# Mutating a minibinder against a zinc ribbon protein

The target was a ChsH2 rubredoxin-like zinc ribbon domain-containing protein from Myxococcia, and the binder was a 73-residue helical minibinder.

Target sequence: MSESAPDDRVFLPFAPIPDHDSQPYWDALAQGEFRLQRCNGCEALRWPARALCNRCRSFEHTWEEIEATARIMSWIRTHQVFAPALREAVPYRVVQVVLEAQEDLLLIGGWLSSREPRAGERVEMEIIEGIEGYHFPCWKPNDTQQPNHSGRA

Starting binder: GYIEEMRKITYELIDVLKQKPGELSAIKELESLIKRANKLLKENPGYFGVPAEDLKLVVEIAEEEIEEIKANN

Structure prediction before any mutation:
């Protein structure tokens, strides 16, 4: 069994429904880039996308490429088939990660390793094409020994 | 749908604030946005999280602007 891509399963049971504000996130992922909104007023990063900053009410932001490294916060193993498209994906693991870029940013994504996730372990993103051709952040152990700091703004 | 209408209301608020800051003529537009936002919230009690949060923020901002306009009259 190949160690590099143990599953090609759909992480979400439904395709995302991008809108004007979220479209750049999905477009960036489709190009292999991880981008988040950064508020021009208070400089906070955020996801999901918003037209108004919930911290300072600014309506100005930029989409910034973000270092795609994180730490495992929690995980679940799912055995449920929530939709027919997921039948062959079970059982699979979903991780909740905290981005290294900002400690209150949480993402959820598939786990891309045959071993169990470990709380607090460093992970890096691998972008996976899934349902309806959307690209999703998924997470794997950081095997490179050195986190990549060059993506910082 | 719900997300699309929420976005539309939000951008309409932003336009009013940019184009008519402090103007009496903005009050009716702001009142209309408040009514639309509250109607969307009331008709969709199962929606929560960021979209509902944003609708409530729109109402707060619009109400504050109306009060500021009235106070400067």
């Amino acid at each position: 069994m190949s160690e590099s891509a143990p599953d090609d399963r759909v992480f979400l049971p439904f395709a995302p429904i991008p809108d004007h504000d979220s479209q750049p996130y999905w477009d960036a992922l489709a190009q292999g880039e991880f981008r988040l909104q950064r508020c021009n007023g208070c400089e906070a990063l955020r996801w999901p996308a918003r037209a108004l900053c919930n911290r300072c009410r600014s309506f100005e932001h930029t989409w910034e490429e973000i270092e795609a490294t994180a730490r495992i916060m929690s995980w679940i193993r799912t055995h449920q088939v929530f939709a027919p498209a997921l039948r062959e994906a079970v059982p699979y693991r979903v991780v909740q990660v905290v981005l290294e870029a900002q400690e209150d940013l949480l993402l959820i994504g598939g786990w891309l390793s045959s071993r169990e996730p470990r709380a607090g372990e460093r992970v890096e993103m691998e972008i996976i094409e899934g349902i309806e051709g959307y690209h999703f952040p998924c997470w794997k152990p950081n095997d490179t020994q050195q986190p990549n700091h060059s993506g910082r703004a | 749908g719900y997300i699309e209408e929420m976005r539309k209301i939000t951008y309409e608020l932003i336009d009013v604030l940019k184009q008519k800051p402090g103007e009496l003529s903005a009050i009716k537009e702001l009142e209309s946005l408040i009514k639309r936002a509250n109607k969307l919230l009331k008709e969709n009690p199962g929606y929560f999280g960021v979209p509902a949060e944003d609708l409530k923020l729109v109402v707060e901002i619009a109400e504050e602007e109306i009060e500021e306009i009235k106070a400067n009259n």

The site lay in target loops and included acidic D19, D21 and E60, basic R50 and R57, and nonpolar P48, A51, L52 and F59. The binder met it with helices 1 and 3. All structures and outcomes described here were computed, and none was measured in an experiment.

Each mutant was made from the current lead and compared with it, beginning with the starting binder.

## R7T/D54G/E64Y

All three binder positions had formed salt bridges: R7 with target D19 and D21, D54 with target R50, and E64 with target R57. Predicted binding was far weaker, and the mutant could not be placed reliably on the target. Removing so much charge pairing was a likely cause, although no single mutation could be blamed.

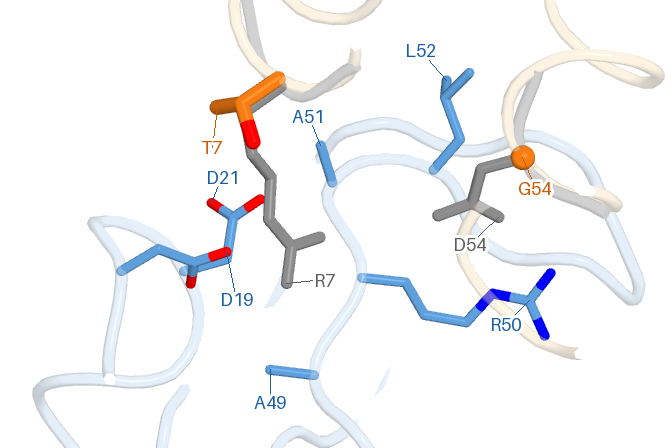
R7T and D54G, overlaid on the lead's pose near target D19, D21 and R50, with old side chains gray, new ones orange and target residues blue. Only one of the repeated predictions is pictured each time, with dashes for its possible hydrogen bonds; the text counts only contacts that most of the models share.

## Y11E/E53Y/E60F

Binder Y11 had rested against target H20, D21 and A51 and hydrogen-bonded to D21, while binder E53 and E60 had paired with target R50 and R57, respectively. The mutant scored far below the lead and had no dependable binding geometry. A glutamate near target D21 may have been repelled, and neither new aromatic residue could replace a salt bridge.

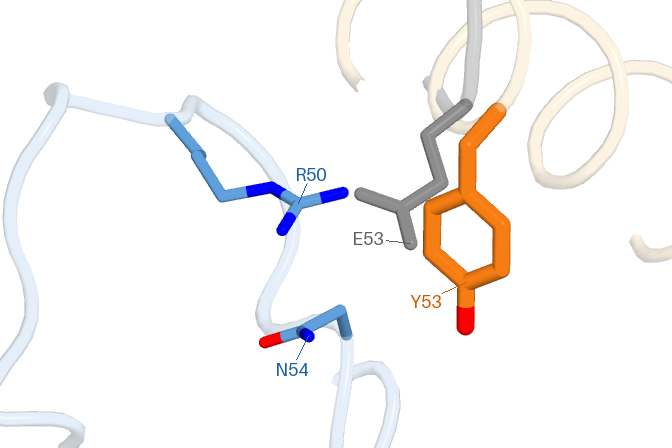
E53Y, overlaid on the lead's pose beside target R50 and N54.

## V50I

Binder V50, in helix 3, had contacted target P48 and R50. Enlarging it by one carbon was disfavored by the calculation. I50 kept only the contact with target R50, and binder L57 lost touch with target L52, which suggested a shift in how the helix sat.

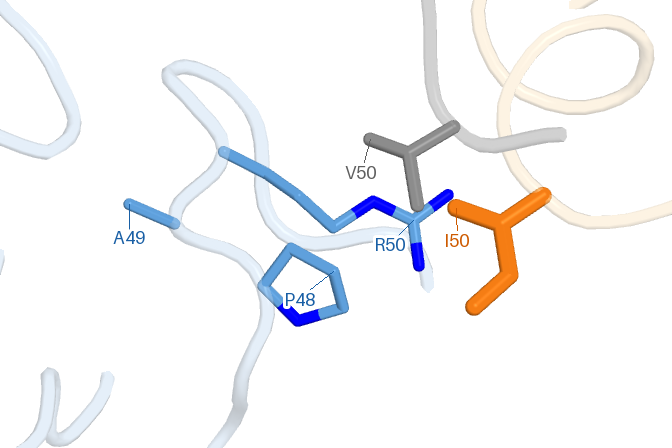
V50I beside target P48, A49 and R50.

## P21K/V50I/E65D

The same mutation beside target P48 and R50 was combined with changes at binder P21, in a loop, and E65, in helix 3, neither of which had consistently touched the target. This mutant was predicted to bind better and became the current lead.

Here I50 reached both target P48 and R50. Binder K21 and D65 made no lasting contacts, and binder R7 lost its packing against target D19. Since V50I alone had been disfavored, the gain apparently depended on one or both accompanying mutations, in a way the contacts did not explain.

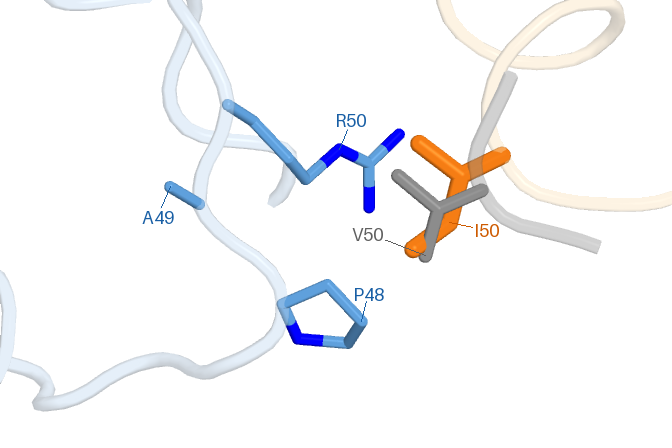
V50I in the triple mutant, with target P48, A49 and R50.

## L17D/D54W/E64K

Binder L17 had lain against target F59, and binder D54 and E64 had paired with target R50 and R57. The combination was predicted to be highly damaging.

The binder adopted a different pose: D17 paired with target R77, W54 lay among target residues including W75, I76 and V94, and K64 met target Q80 and F82. The original site probably no longer suited it, with a charge facing phenylalanine and two acidic partners for arginine gone. New contacts elsewhere did not make a better design.

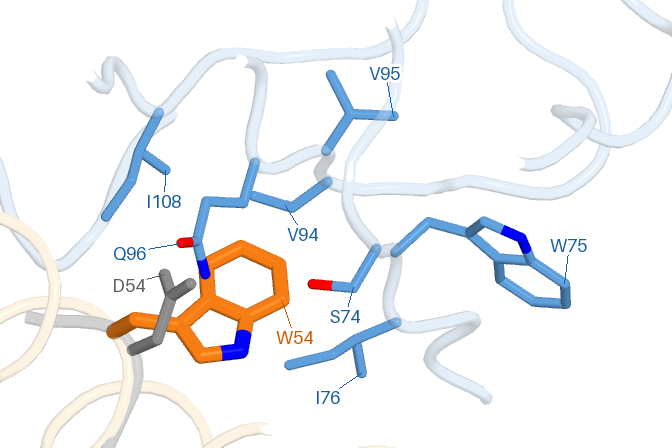
D54W among target S74, W75, I76, V94, V95, Q96 and I108, with the old binder overlaid on the new pose.

## L13I

Binder L13, in helix 1, had made no persistent target contact, and isoleucine changed only its branching. Predicted binding was far stronger, and the mutant became the current lead.

I13 also stayed out of the interface, but other contacts changed. Binder D54 gained a hydrogen bond to the backbone of target A51, while coming near the like charge of target D21. The salt bridge from binder K18 to target E60, seen in the starting design, appeared again, and binder T10, I14 and I61 lost their packing against target L52. The mutation may have acted indirectly, by adjusting how the helices fitted together.

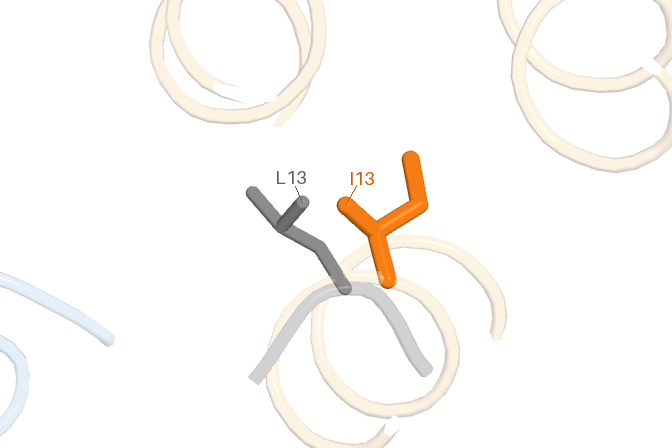
L13I, with no target residue near enough to be drawn.

## T10S

Binder T10, in helix 1, had only grazed target A51. Removing its methyl group was predicted to be tolerated, with no clear gain, so the lead was kept. S10 made no regular contact, suggesting that this position contributed little to the lead's interface.

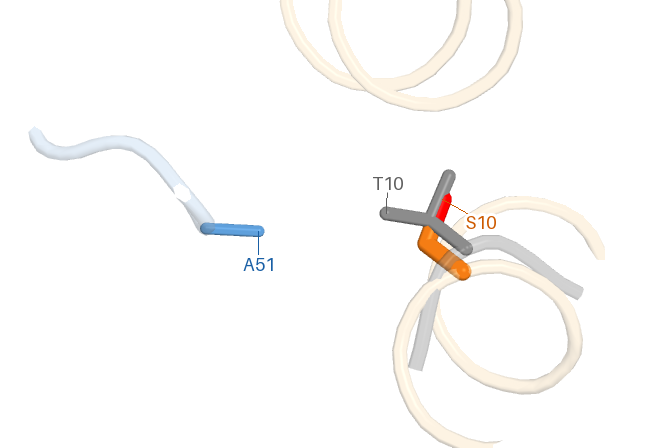
T10S near target A51.

## D54V

Binder D54 had nestled against target R50, A51 and L52, with a salt bridge to R50 and a hydrogen bond to the A51 backbone, but also sat close to acidic target D21. Valine scored far below aspartate, and no reliable pose emerged. As a single mutation, this isolated position 54: its polar interactions apparently outweighed any repulsion from target D21, and a nonpolar side chain of similar size could not supply them.

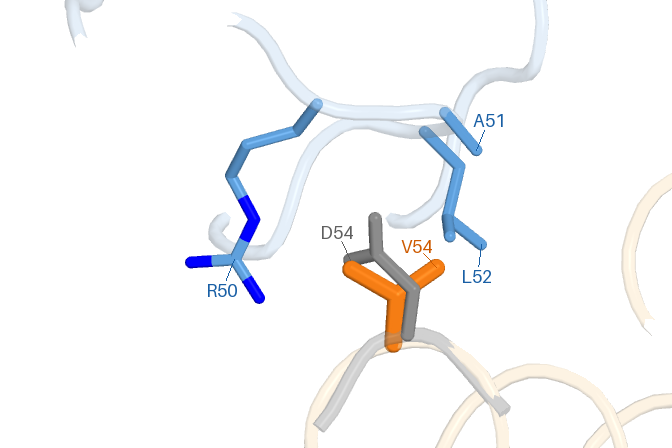
D54V, overlaid on the lead's pose beside target R50, A51 and L52.

## L40F/G46S/L57F

Binder L40, in helix 2, and G46, in a loop, had lacked stable target contacts, whereas L57 had touched target L52, N54 and R57. The mutant was predicted to bind worse. F40 and S46 gained no contacts, and F57 lost the one with target R57. The rigid ring may have fitted less well, though this mutant alone could not separate the three effects.

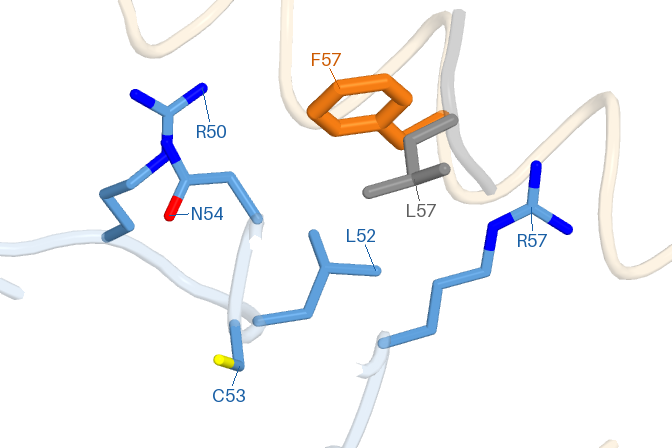
L57F among target R50, L52, C53, N54 and R57.

## E23K/I50V/K70R

Binder I50, which had contacted target P48 and R50, reverted to valine, alongside changes at binder E23 and K70, both outside the interface. The mutant scored about level with the lead and was not carried forward. V50 touched only target R50, and K23 and R70 stayed uninvolved. Contact with target P48 thus seemed dispensable in this background.

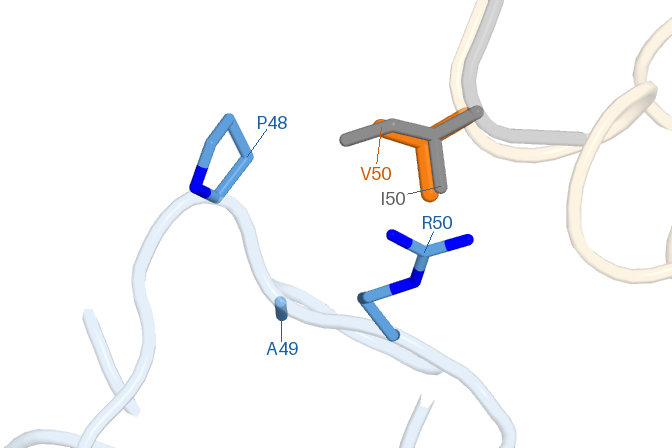
I50V beside target P48, A49 and R50.

## I14L/I50D/E64Y

Binder I14 had leaned on target F59, I50 had met target P48 and R50, and E64 had paired with target R57. The calculation strongly disfavored the mutant and left its placement uncertain. Plausible causes included the loss of nonpolar packing at position 50 and of the salt bridge at position 64.

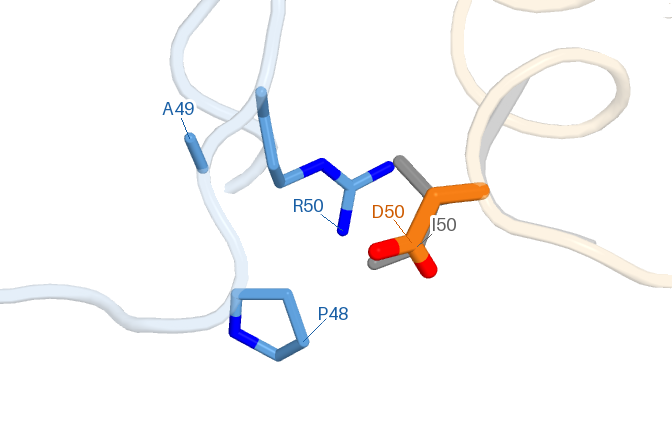
I50D, overlaid on the lead's pose beside target P48, A49 and R50.

## Y11V/I50W/D54L

Binder Y11 had engaged target H20, D21 and A51, I50 had covered target P48 and R50, and D54 had made polar bonds to target R50 and A51. Predicted binding was much weaker, with no well-defined complex. Losing the aspartate might have sufficed, given D54V, although shrinking residue 11 and enlarging residue 50 could have added to the cost.

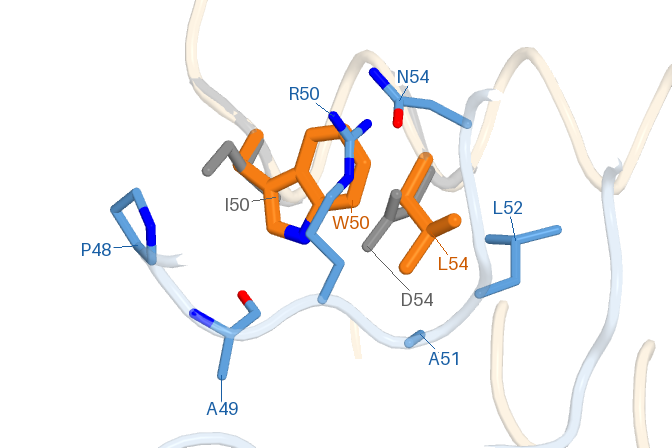
I50W and D54L, overlaid on the lead's pose near target P48, R50, A51 and L52.

## K18I

Binder K18, in helix 1, had lain against target F59 and formed a salt bridge with target E60. Isoleucine was predicted to be very damaging. It preserved contact with target F59 but could not pair with the glutamate. Lysine probably suited this spot because it offered both a hydrocarbon stem for the ring and a positive tip for the acid.

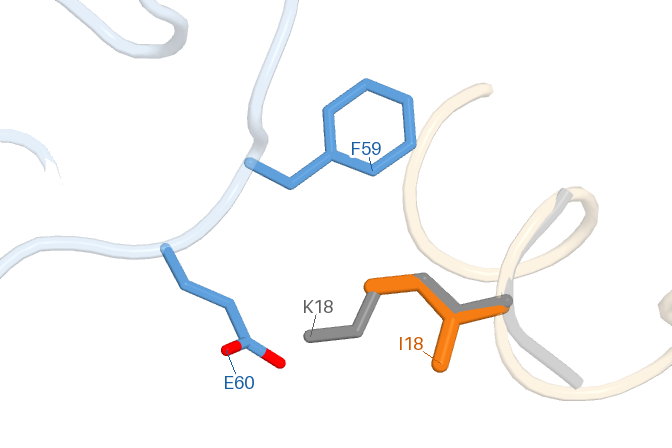
K18I beside target F59 and E60.

## I14V/E60L/I61T

Binder I14 had contacted target F59, binder E60 had just brushed target R57, and binder I61 had packed against both. The mutant scored below the lead. V14 and L60 behaved much like their predecessors, but T61 scarcely reached either partner. Looser packing by the smaller, more polar threonine was a reasonable explanation, though it was not tested alone.

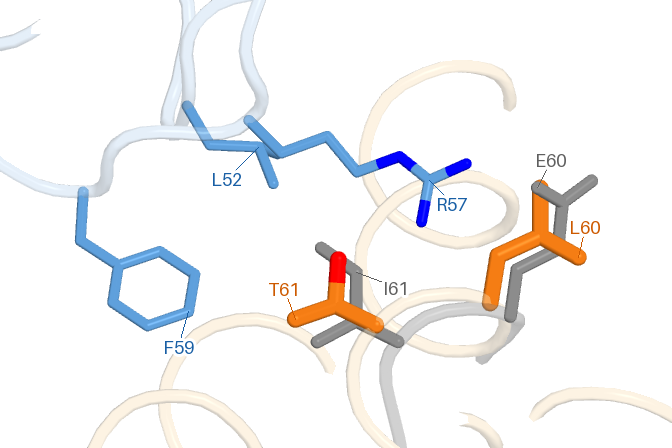
Binder mutations I61T and E60L near target L52, R57 and F59.

## R7Y/I50F/V58L

Binder R7 had formed salt bridges with target D19 and D21, I50 had contacted target P48 and R50, and V58 had lightly touched target L52 and F59. This mutant was predicted to bind far worse.

Y7 hydrogen-bonded to target D19 and lay against D19, H20 and D21, F50 kept the same partners, and L58 met target L52. However, binder Y11 lost its packing with target D21 and A51, and binder L57 with target N54. The new contacts apparently could not repay the missing salt bridges and disturbed neighbors.

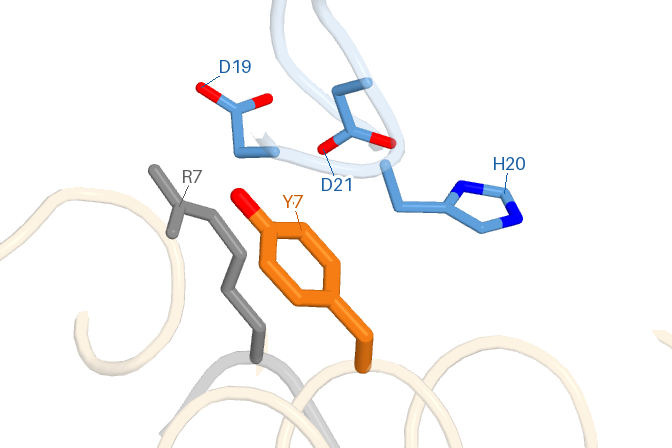
R7Y beside target D19, H20 and D21.

## L57F

Binder L57, which had touched target L52, N54 and R57, was now mutated alone. Predicted binding was weaker, and F57 again kept target L52 and N54 while losing R57. Phenylalanine was therefore unfavorable without L40F or G46S, perhaps because a flat ring matched this surface less well than branched leucine.

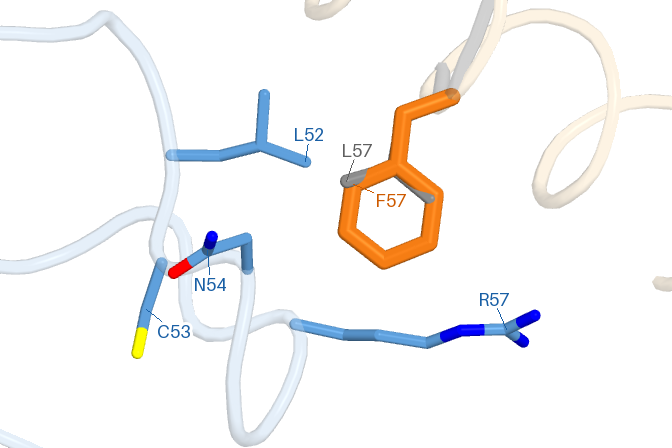
L57F near target L52, C53, N54 and R57, with the old binder overlaid on the new pose.

## The resulting design and what the target favored

The best design carried L13I/P21K/V50I/E65D. It scored far above the starting binder, and its interface was predicted with confidence.

Final binder: GYIEEMRKITYEIIDVLKQKKGELSAIKELESLIKRANKLLKENPGYFGIPAEDLKLVVEIAEEDIEEIKANN

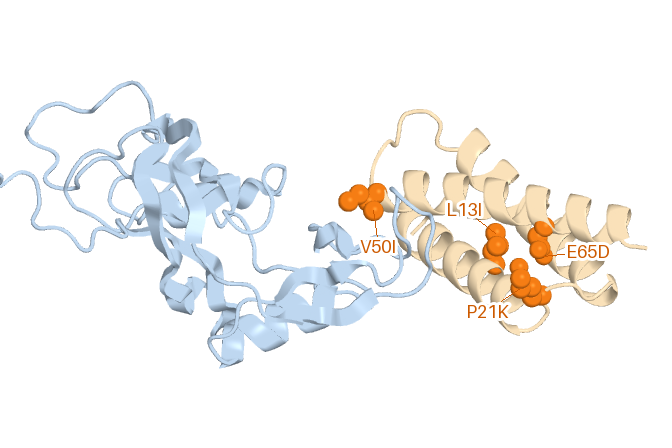
The final complex, with the target pale blue, the binder pale orange and side chains that differ from the start as orange spheres.

The predictions favored a binder that matched the target's charges. Single mutations gave the clearest support for aspartate at binder position 54, facing target R50 and the A51 backbone, and lysine at 18, facing target F59 and E60. Combined mutations suggested, less directly, keeping binder R7 and Y11 against the target's D19–D21 loop, and binder E53 and E64 against target R50 and R57.

Between these polar contacts, the calculation favored medium-sized aliphatic side chains: binder I14, L17 and I61 around target F59, leucine at 57 against target L52, N54 and R57, and isoleucine or valine at 50, depending on background. Isoleucine was preferred to leucine at binder position 13, despite lying outside the interface. By these predictions, the changes to avoid were removing the main salt bridges and enlarging binder L57 to phenylalanine. Combinations that put polar or bulky aromatic residues at the aliphatic contact positions were also disfavored.